# Substitutions in a minibinder against DNA protection during starvation protein 2

The target is bacterial DNA protection during starvation protein 2.

Target sequence: MKTNIGLKDDVRQQITDKLAKLLADEFVLYTKTRNAHYNVEGIDFHSMHLFFQSQYEAIIVDVDAIAERIRHLGHYAPSSLKEYLALTQLSESRDNQGNDSASWIKDLCKDHEAIIIYLRENIDAIDDMHDQGTADFLTGLLEKHEEAAWMLRAHIK

Starting minibinder sequence: GSRRERRRRAARRLKEKTREWQMAGFYVGLYGHDDSPRARRAYREYDEAMREFREARAASKRAN

Modelled complex:
Amino acid sequence: MKTNIGLKDDVRQQITDKLAKLLADEFVLYTKTRNAHYNVEGIDFHSMHLFFQSQYEAIIVDVDAIAERIRHLGHYAPSSLKEYLALTQLSESRDNQGNDSASWIKDLCKDHEAIIIYLRENIDAIDDMHDQGTADFLTGLLEKHEEAAWMLRAHIK
Amino acid sequence: GSRRERRRRAARRLKEKTREWQMAGFYVGLYGHDDSPRARRAYREYDEAMREFREARAASKRAN
């Protein structure tokens, strides 16, 4: 049965393309946060191990929600690592070479900030397309990412 | 129906417990209390909420 929710097919496709890029970014960030969780070294290992776990476990909830939103718009969500790497703006390369917590935190914070900027730009664009439901959903994610980035920065002077 | 309401309740609970776990993890990181009863409880409640959400979603899909 075709999707008939008051948005034209081309509009729903444009919104889906924006969400697919976001989904890729979120999944890559999830993976990089797990990398920090596995590979952090130092006297603060155990506490950072748990902190990073709490962060990637929040991110995976958002991954699921974004994929479901794409389905609500009548499209299939990208679901392969190859697709995610082709779509993401994030790099798997690290700017900071150390395994200390500060090095991981700086890398992850930069990624959260890239997603925050992407969300802020697309909330306006999607609202202009009259998909208030998606704009509201993204506003909630924006707030989550702003808080997560703040939590990361709070560990560094 | 009742399946749709169960899914909505499970989703709200997951959102709540995810935030509680994220906050608990944040304080563990800041203060170094890796053995905190609060953090262990928050993680368990998150895990339970995630399990219930997955079950409620699966039950909703079977009905469709």

All structures and binding outcomes here are computed predictions, with no affinity measurements behind them.

## Variant 1: L30V

L30V in the binder's first helix is predicted to bind far worse than the starting design, which is the initial reference. L30 rests against target A154 and H155, and its backbone hydrogen-bonds to H155. The valine variant cannot be placed reliably on the target. A shorter, β-branched side chain may fit this spot poorly, and it is also less favorable in a helix.

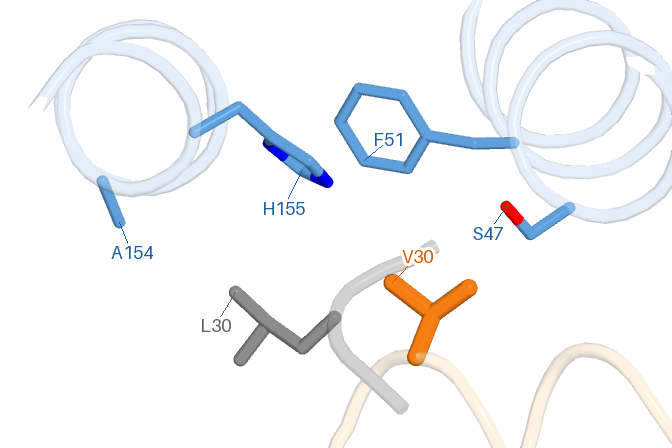
L30V near target F51, A154 and H155, with the old side chain in gray, the new one in orange and target residues in blue. Throughout, dashed lines are the polar contacts of just the one model drawn; some don't hold up in repeat predictions, and the text doesn't count them.

## Variant 2: R19M + L30I

R19M + L30I ranks far lower than the reference and yields no dependable binding pose. Methionine cannot form the salt bridge that binder R19 makes with target E147, while isoleucine again puts a β-branched residue beside target A154 and H155. Either change could be responsible.

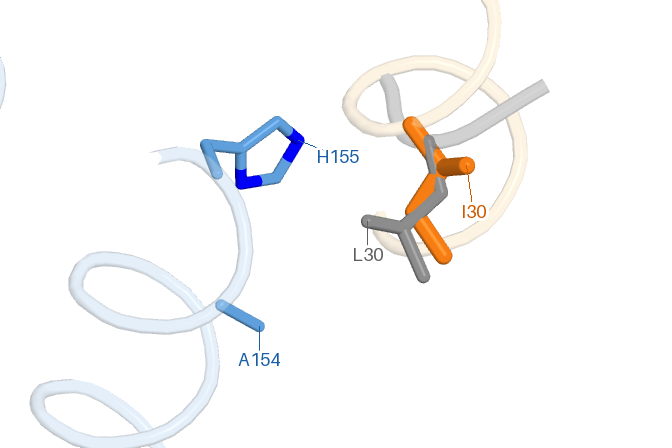
L30I, overlaid on the reference pose, with target A154 and H155.

## Variant 3: W21N + G29Y

W21N + G29Y is expected to be a far stronger binder and becomes the reference. In the first helix, W21 lies against target Q53 and S54 and hydrogen-bonds to E57, whereas N21 only grazes S54 and E57. Y29 turns the marginal contacts of glycine into packing against target M48, F51 and H155, with a hydrogen bond to the H155 backbone.

The binder also shifts. Its Y43 gains contact with target H46 and L50, and the hydrogen bond from its Y46 moves from the backbone of target E57 to that of L50. The binder's L30 loses its backbone hydrogen bond, and its D34 leaves target H46. The gain could come from either substitution or from the repositioning that accompanies them.

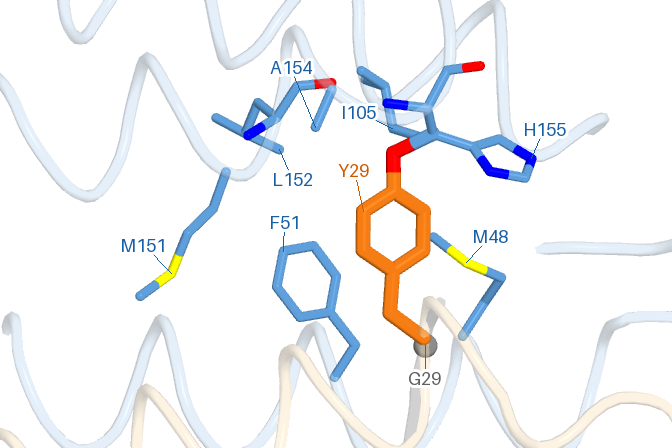
G29Y with target M48, F51, H155 and nearby residues.

## Variant 4: F26L + V28N

With F26L + V28N, the binder is predicted to bind far worse, and its placement becomes uncertain. In the reference's first helix, F26 sits against target W150, M151 and A154, and V28 against S47 and L50. Leucine removes an aromatic ring and asparagine makes a nonpolar contact polar, so both patches may suffer.

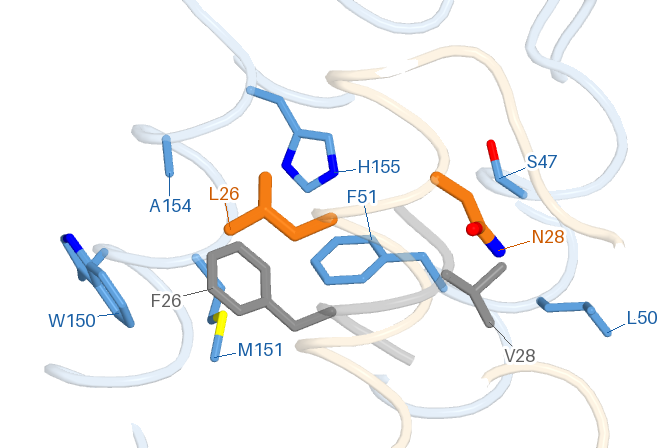
F26L + V28N with target S47, L50, W150, M151 and A154.

## Variant 5: F26W

F26W ranks lower than the reference. Tryptophan keeps the contact with target M151 but trades W150 and A154 for F51 and L152. A new hydrogen bond from binder Y29 to target H155 does not offset the change. The larger ring apparently sits differently, suggesting that this site needs a particular shape as well as hydrophobic surface.

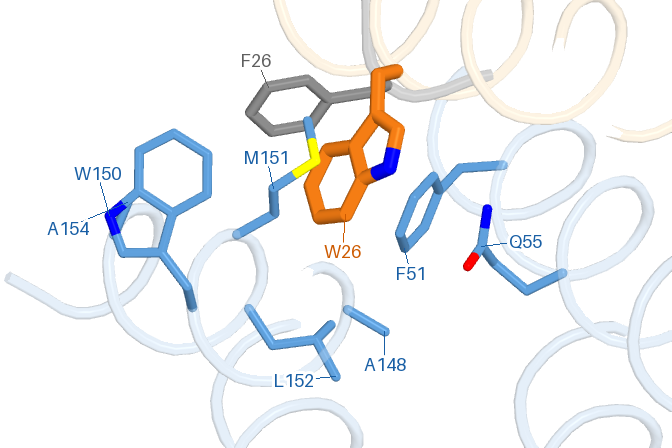
F26W among target F51, W150, M151, L152 and A154.

## Variant 6: R19L

R19L is predicted to be strongly deleterious. The first-helix arginine forms a salt bridge with target E147, which leucine hardly reaches. Since nothing else is substituted, the loss belongs to position 19 and probably reflects the missing charge pair. The same defect may have contributed to the result for R19M + L30I.

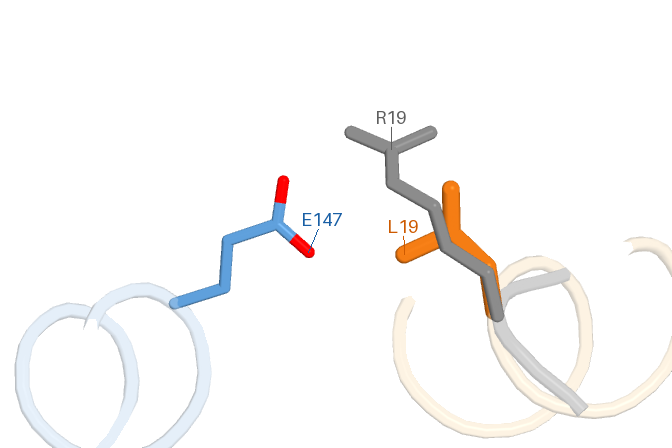
R19L beside target E147.

## Variant 7: Q22P + H33Y

Q22P + H33Y is expected to be a far weaker binder, and no reliable complex emerges. Binder Q22 lies against target A58, while H33 is in a loop without lasting target contact. Proline lacks the amide hydrogen needed for helical hydrogen bonding and may distort the first helix, although an effect of H33Y cannot be excluded.

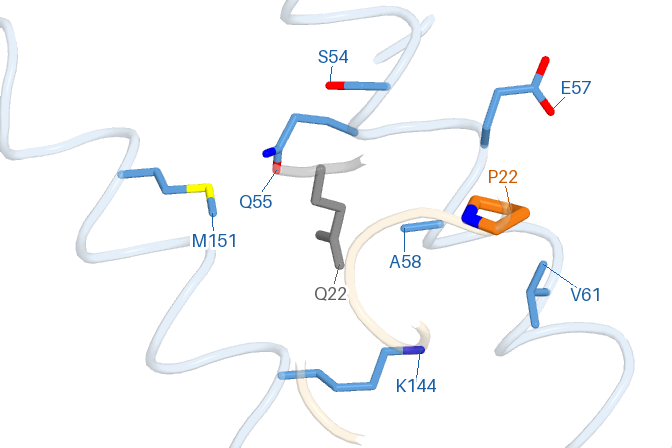
Q22P, overlaid on the reference pose, with target S54, A58 and M151 among the surrounding residues.

## Variant 8: G25V + H33Y

G25V + H33Y ranks far below the reference and has no well-defined position on the target. Binder G25, in the first helix, makes only faint contact with target F51 and S54. That need not mean there is spare room: glycine may let the helix approach more closely than valine allows. The accompanying loop substitution leaves this interpretation open.

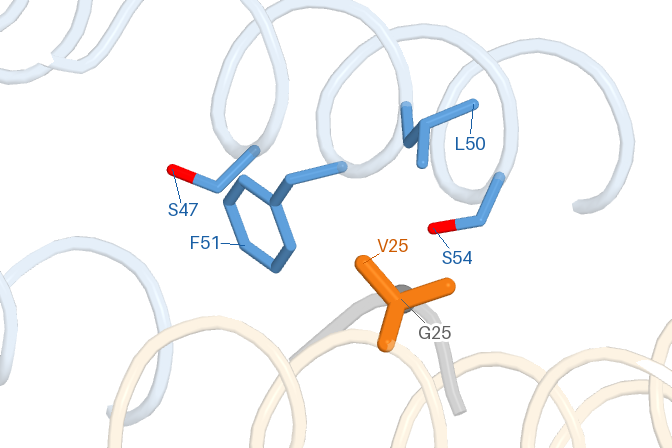
G25V with target S47, L50, F51 and S54.

## Variant 9: Q22F + G25D

The pair Q22F + G25D is predicted to bind far worse, with no trustworthy pose. Phenylalanine replaces a flexible polar side chain beside target A58 with a rigid ring, and aspartate introduces bulk and charge next to target F51 and S54. Crowding, or partial burial of a charge, could explain the result.

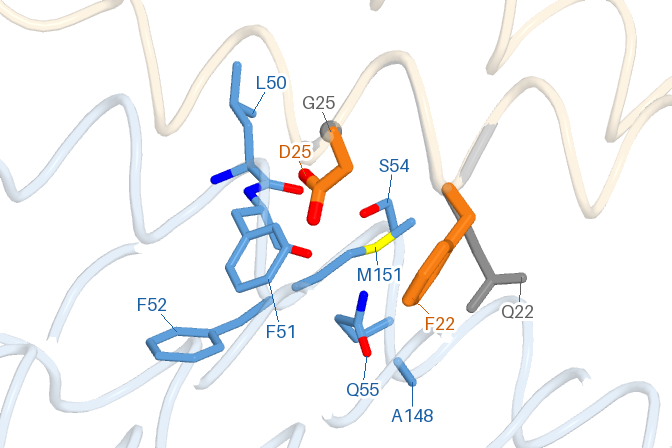
Q22F + G25D, overlaid on the reference pose, with target F51, S54, Q55 and M151.

## Variant 10: F26N

F26N is expected to be a weaker binder than the reference. The packing of phenylalanine against target W150, M151 and A154 gives way to glancing contacts with F51, M151 and H155. Binder V28 also loses touch with target L50. A small polar side chain seems unable to cover this largely hydrophobic patch.

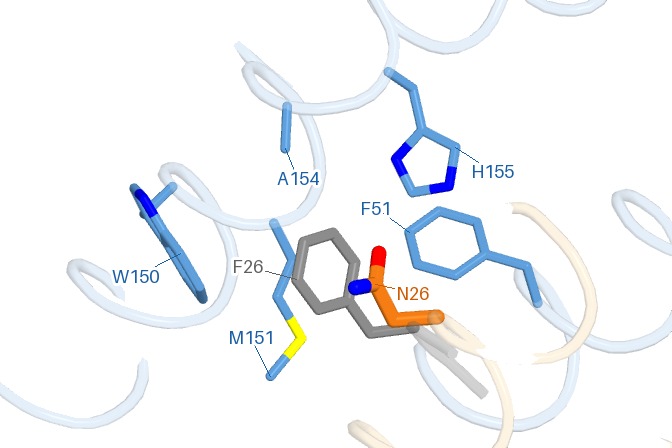
F26N with target F51, W150, M151, A154 and H155.

## Variant 11: F26R + G32A

F26R + G32A is predicted to be highly deleterious, and the binder cannot be positioned with confidence. Arginine brings a charge to the patch formed by target W150, M151 and A154. Alanine replaces a loop glycine that skims target S47, and may restrict the loop's conformation. Their effects are not separable, though the outcome fits the preference for phenylalanine at position 26.

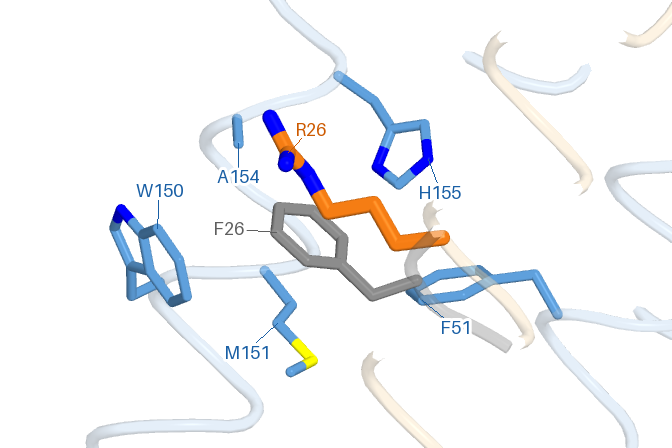
F26R with target F51, W150, M151, A154 and H155.

## Variant 12: N21Y + Y46I

N21Y + Y46I ranks higher and is carried forward as the reference. Where N21 only brushes target S54 and E57, Y21 lies against both and hydrogen-bonds to E57. In the second helix, I46 retains the contact with target L50 but gives up the tyrosine's hydrogen bond to its backbone. Binder V28 loses target L50, and binder M50 loses target Q53 and E57.

Tyrosine plausibly suits position 21 because it combines a flat packing surface with a donor for the glutamate. Neither substitution is tested alone, however, so the credit belongs to the pair.

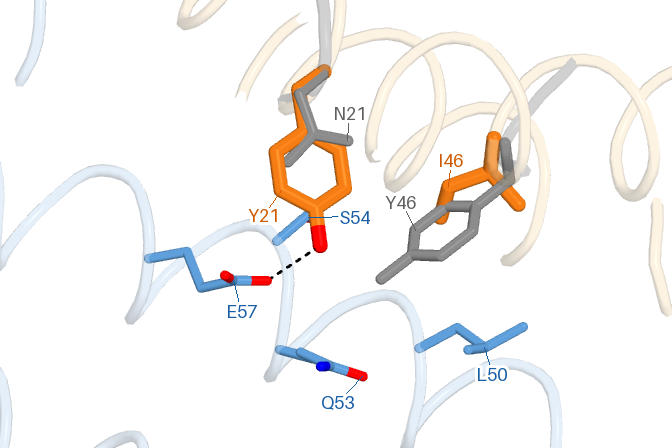
N21Y + Y46I with target L50, Q53, S54 and E57.

## Variant 13: Y21Q + G25Y

Y21Q + G25Y is predicted to bind far worse than the new reference and lacks a credible docked arrangement. Glutamine removes the ring that meets target S54 and E57, while tyrosine adds a large side chain facing F51 and S54. An earlier reference accommodates the small amide N21, so crowding at position 25 is a reasonable but unproven explanation.

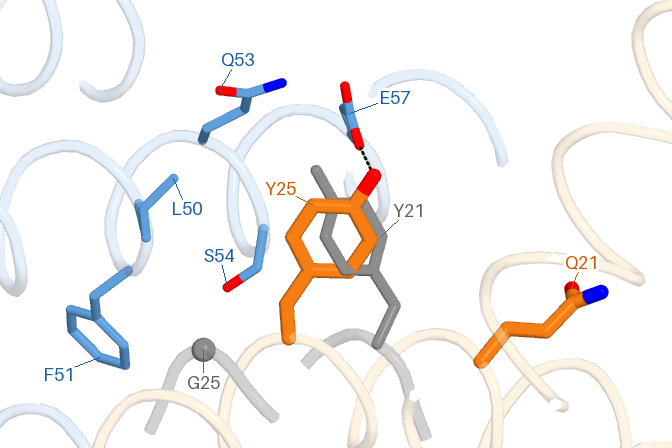
Y21Q + G25Y with target L50, F51, S54 and E57.

## Variant 14: R19I + Y21H

R19I + Y21H ranks far lower, and its binding mode is unresolved. Isoleucine cannot maintain the salt bridge to target E147, and histidine is shorter than the tyrosine that hydrogen-bonds to target E57. The result agrees with that of R19L, although Y21H may add to the loss.

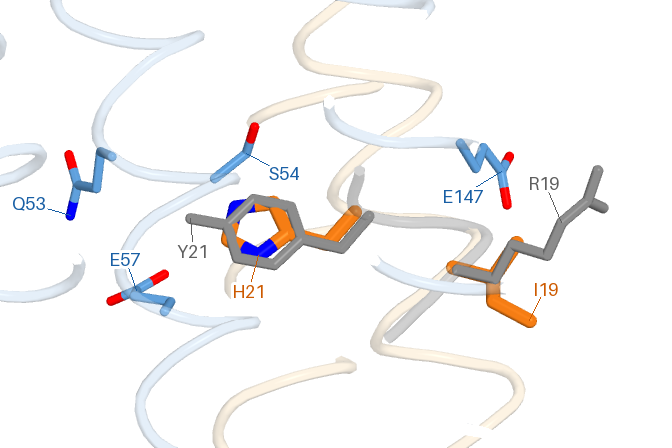
R19I + Y21H with target S54, E57 and E147.

## Variant 15: Y29G

Y29G, which restores the starting residue, is predicted to be beneficial and becomes the reference. The tyrosine's packing against target M48, F51 and H155 shrinks to light contact with these residues and S47. In exchange, binder V28 regains target L50, and the backbone of binder L30 again hydrogen-bonds to target H155.

Removing the ring may allow the neighboring residues to seat better. Y29 is therefore unfavorable in this background, despite having arrived in a variant that ranked far higher.

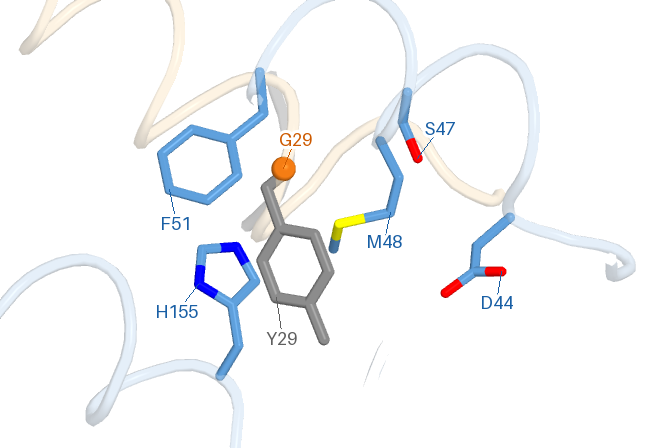
Y29G with target S47, M48, F51 and H155.

## Variant 16: Y21G + Q22R

The binder carrying Y21G + Q22R is predicted to bind worse. Glycine loses the packing and hydrogen bond at target E57 and retains only slight contact with S54. Whereas Q22 meets target A58 and M151, R22 lies against K144 and M151, hydrogen-bonds to the K144 backbone and forms a salt bridge with E147. Binder M50 regains target Q53, but binder R54 loses its salt bridge to target E57.

The new contacts may be too little to repay the losses at target E57, and glycine may also destabilize the helix. The effect of Q22R alone is unknown.

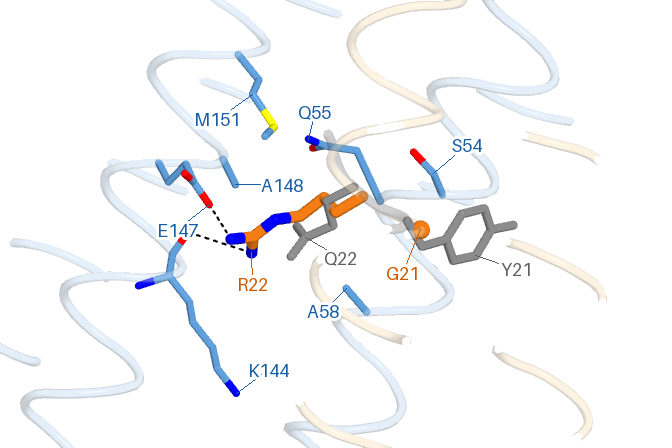
Y21G + Q22R with target S54, A58, K144, E147 and M151.

## Variant 17: Q22M + G25W

Q22M + G25W is expected to be a much weaker binder and does not settle into a reliable pose. Methionine is similar in size to the glutamine beside target A58 and M151, whereas tryptophan adds great bulk opposite F51 and S54. Every variant replacing G25 ranks far lower, which suggests limited space there, although each also carries another substitution.

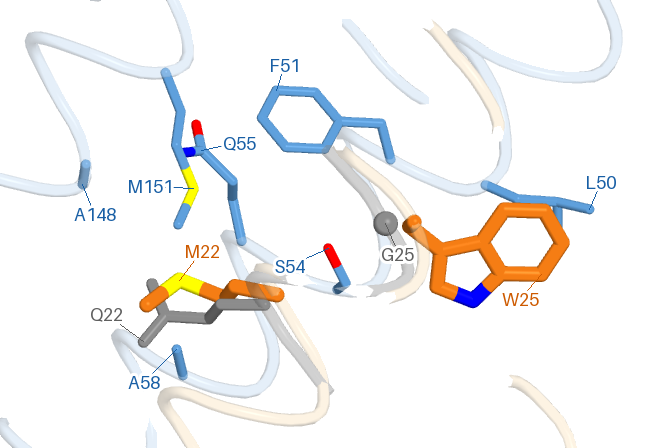
Q22M + G25W with target F51, S54, A58 and M151.

## Variant 18: K61E

K61E is predicted to be essentially neutral, and the reference is retained. Binder K61, late in the second helix, makes only marginal contact with target D64, and glutamate makes no persistent target contact. Tolerance of a charge reversal suggests that this position contributes little.

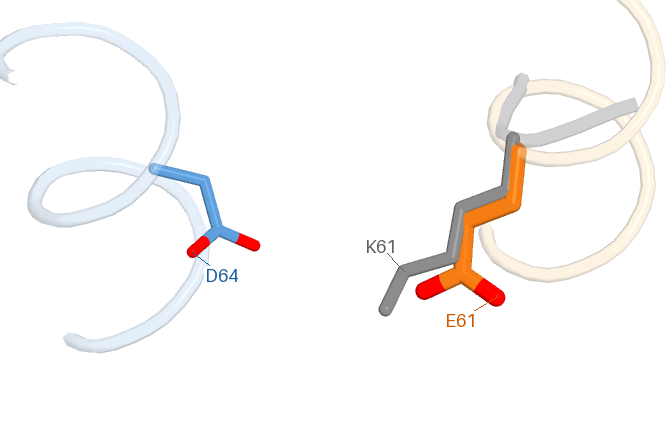
K61E near target D64.

## Variant 19: R54K + N64Q

R54K + N64Q ranks about level with the reference and is not carried forward. In the second helix, lysine keeps the positive charge but loses the salt bridge between binder R54 and target E57. At the binder's C terminus, glutamine grazes target E68 much as asparagine does. This salt bridge appears more dispensable than the one made by R19, possibly because it is more exposed to solvent.

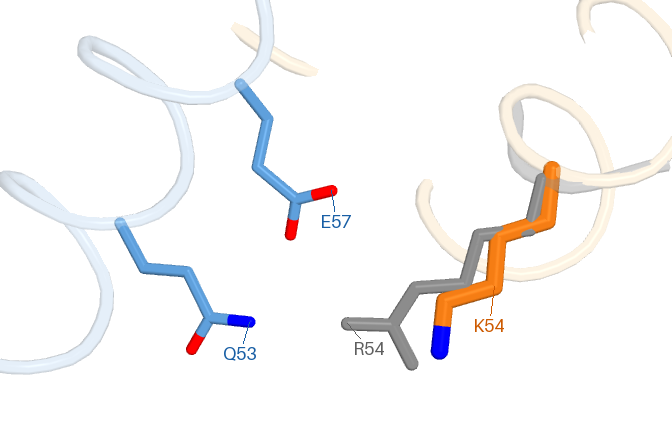
R54K with target Q53 and E57.

## Final design and the target's preferences

The best design overall is the Y29G variant, which ranks far higher than the start and has a confidently predicted interface. With position 29 back to glycine, its net substitutions are W21Y + Y46I.

Final sequence: GSRRERRRRAARRLKEKTREYQMAGFYVGLYGHDDSPRARRAYREIDEAMREFREARAASKRAN

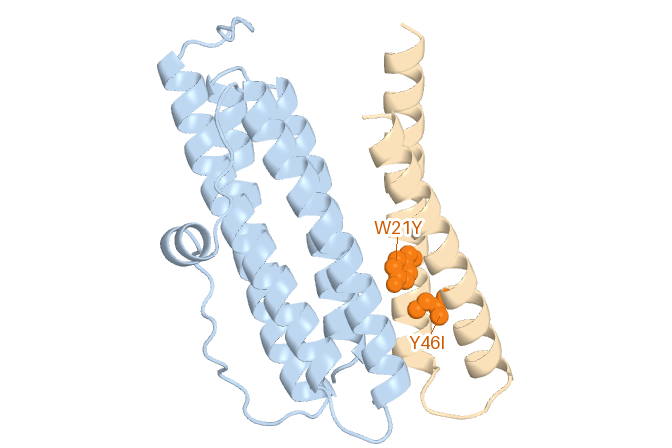
The final complex, with the target in pale blue, the binder in pale orange and the side chains that differ from the start as orange spheres.

The predictions favor a first helix that pairs R19 with target E147 and places F26 against target W150, M151, A154 and H155. Phenylalanine outranks both a larger aromatic and a small polar residue there. Leucine is preferred to valine at binder position 30, whose backbone hydrogen-bonds to target H155. Y21, offering a ring and a hydrogen-bond donor to the target's S54 and E57 surface, is favored together with I46 against target L50.

Glycine is favored at binder position 29 and, on less direct evidence, at 25, both near target F51. Binder Q22 and V28 meet target A58 and M151, and S47 and L50, respectively, but are only changed in pairs. The binder's L14, T18, M23, Y43 and F53, and the salt bridge from its R57 to target D64, support the modelled interface without being tested. Binder positions 54, 61 and 64 tolerate the changes tried.

The predictions argue against removing the charge at binder position 19, replacing F26, introducing β-branching at 30 or adding bulk at the two helical glycines, and proline at 22 is also suspect. Close fit of the first helix appears to matter more to this target than additional side-chain contact.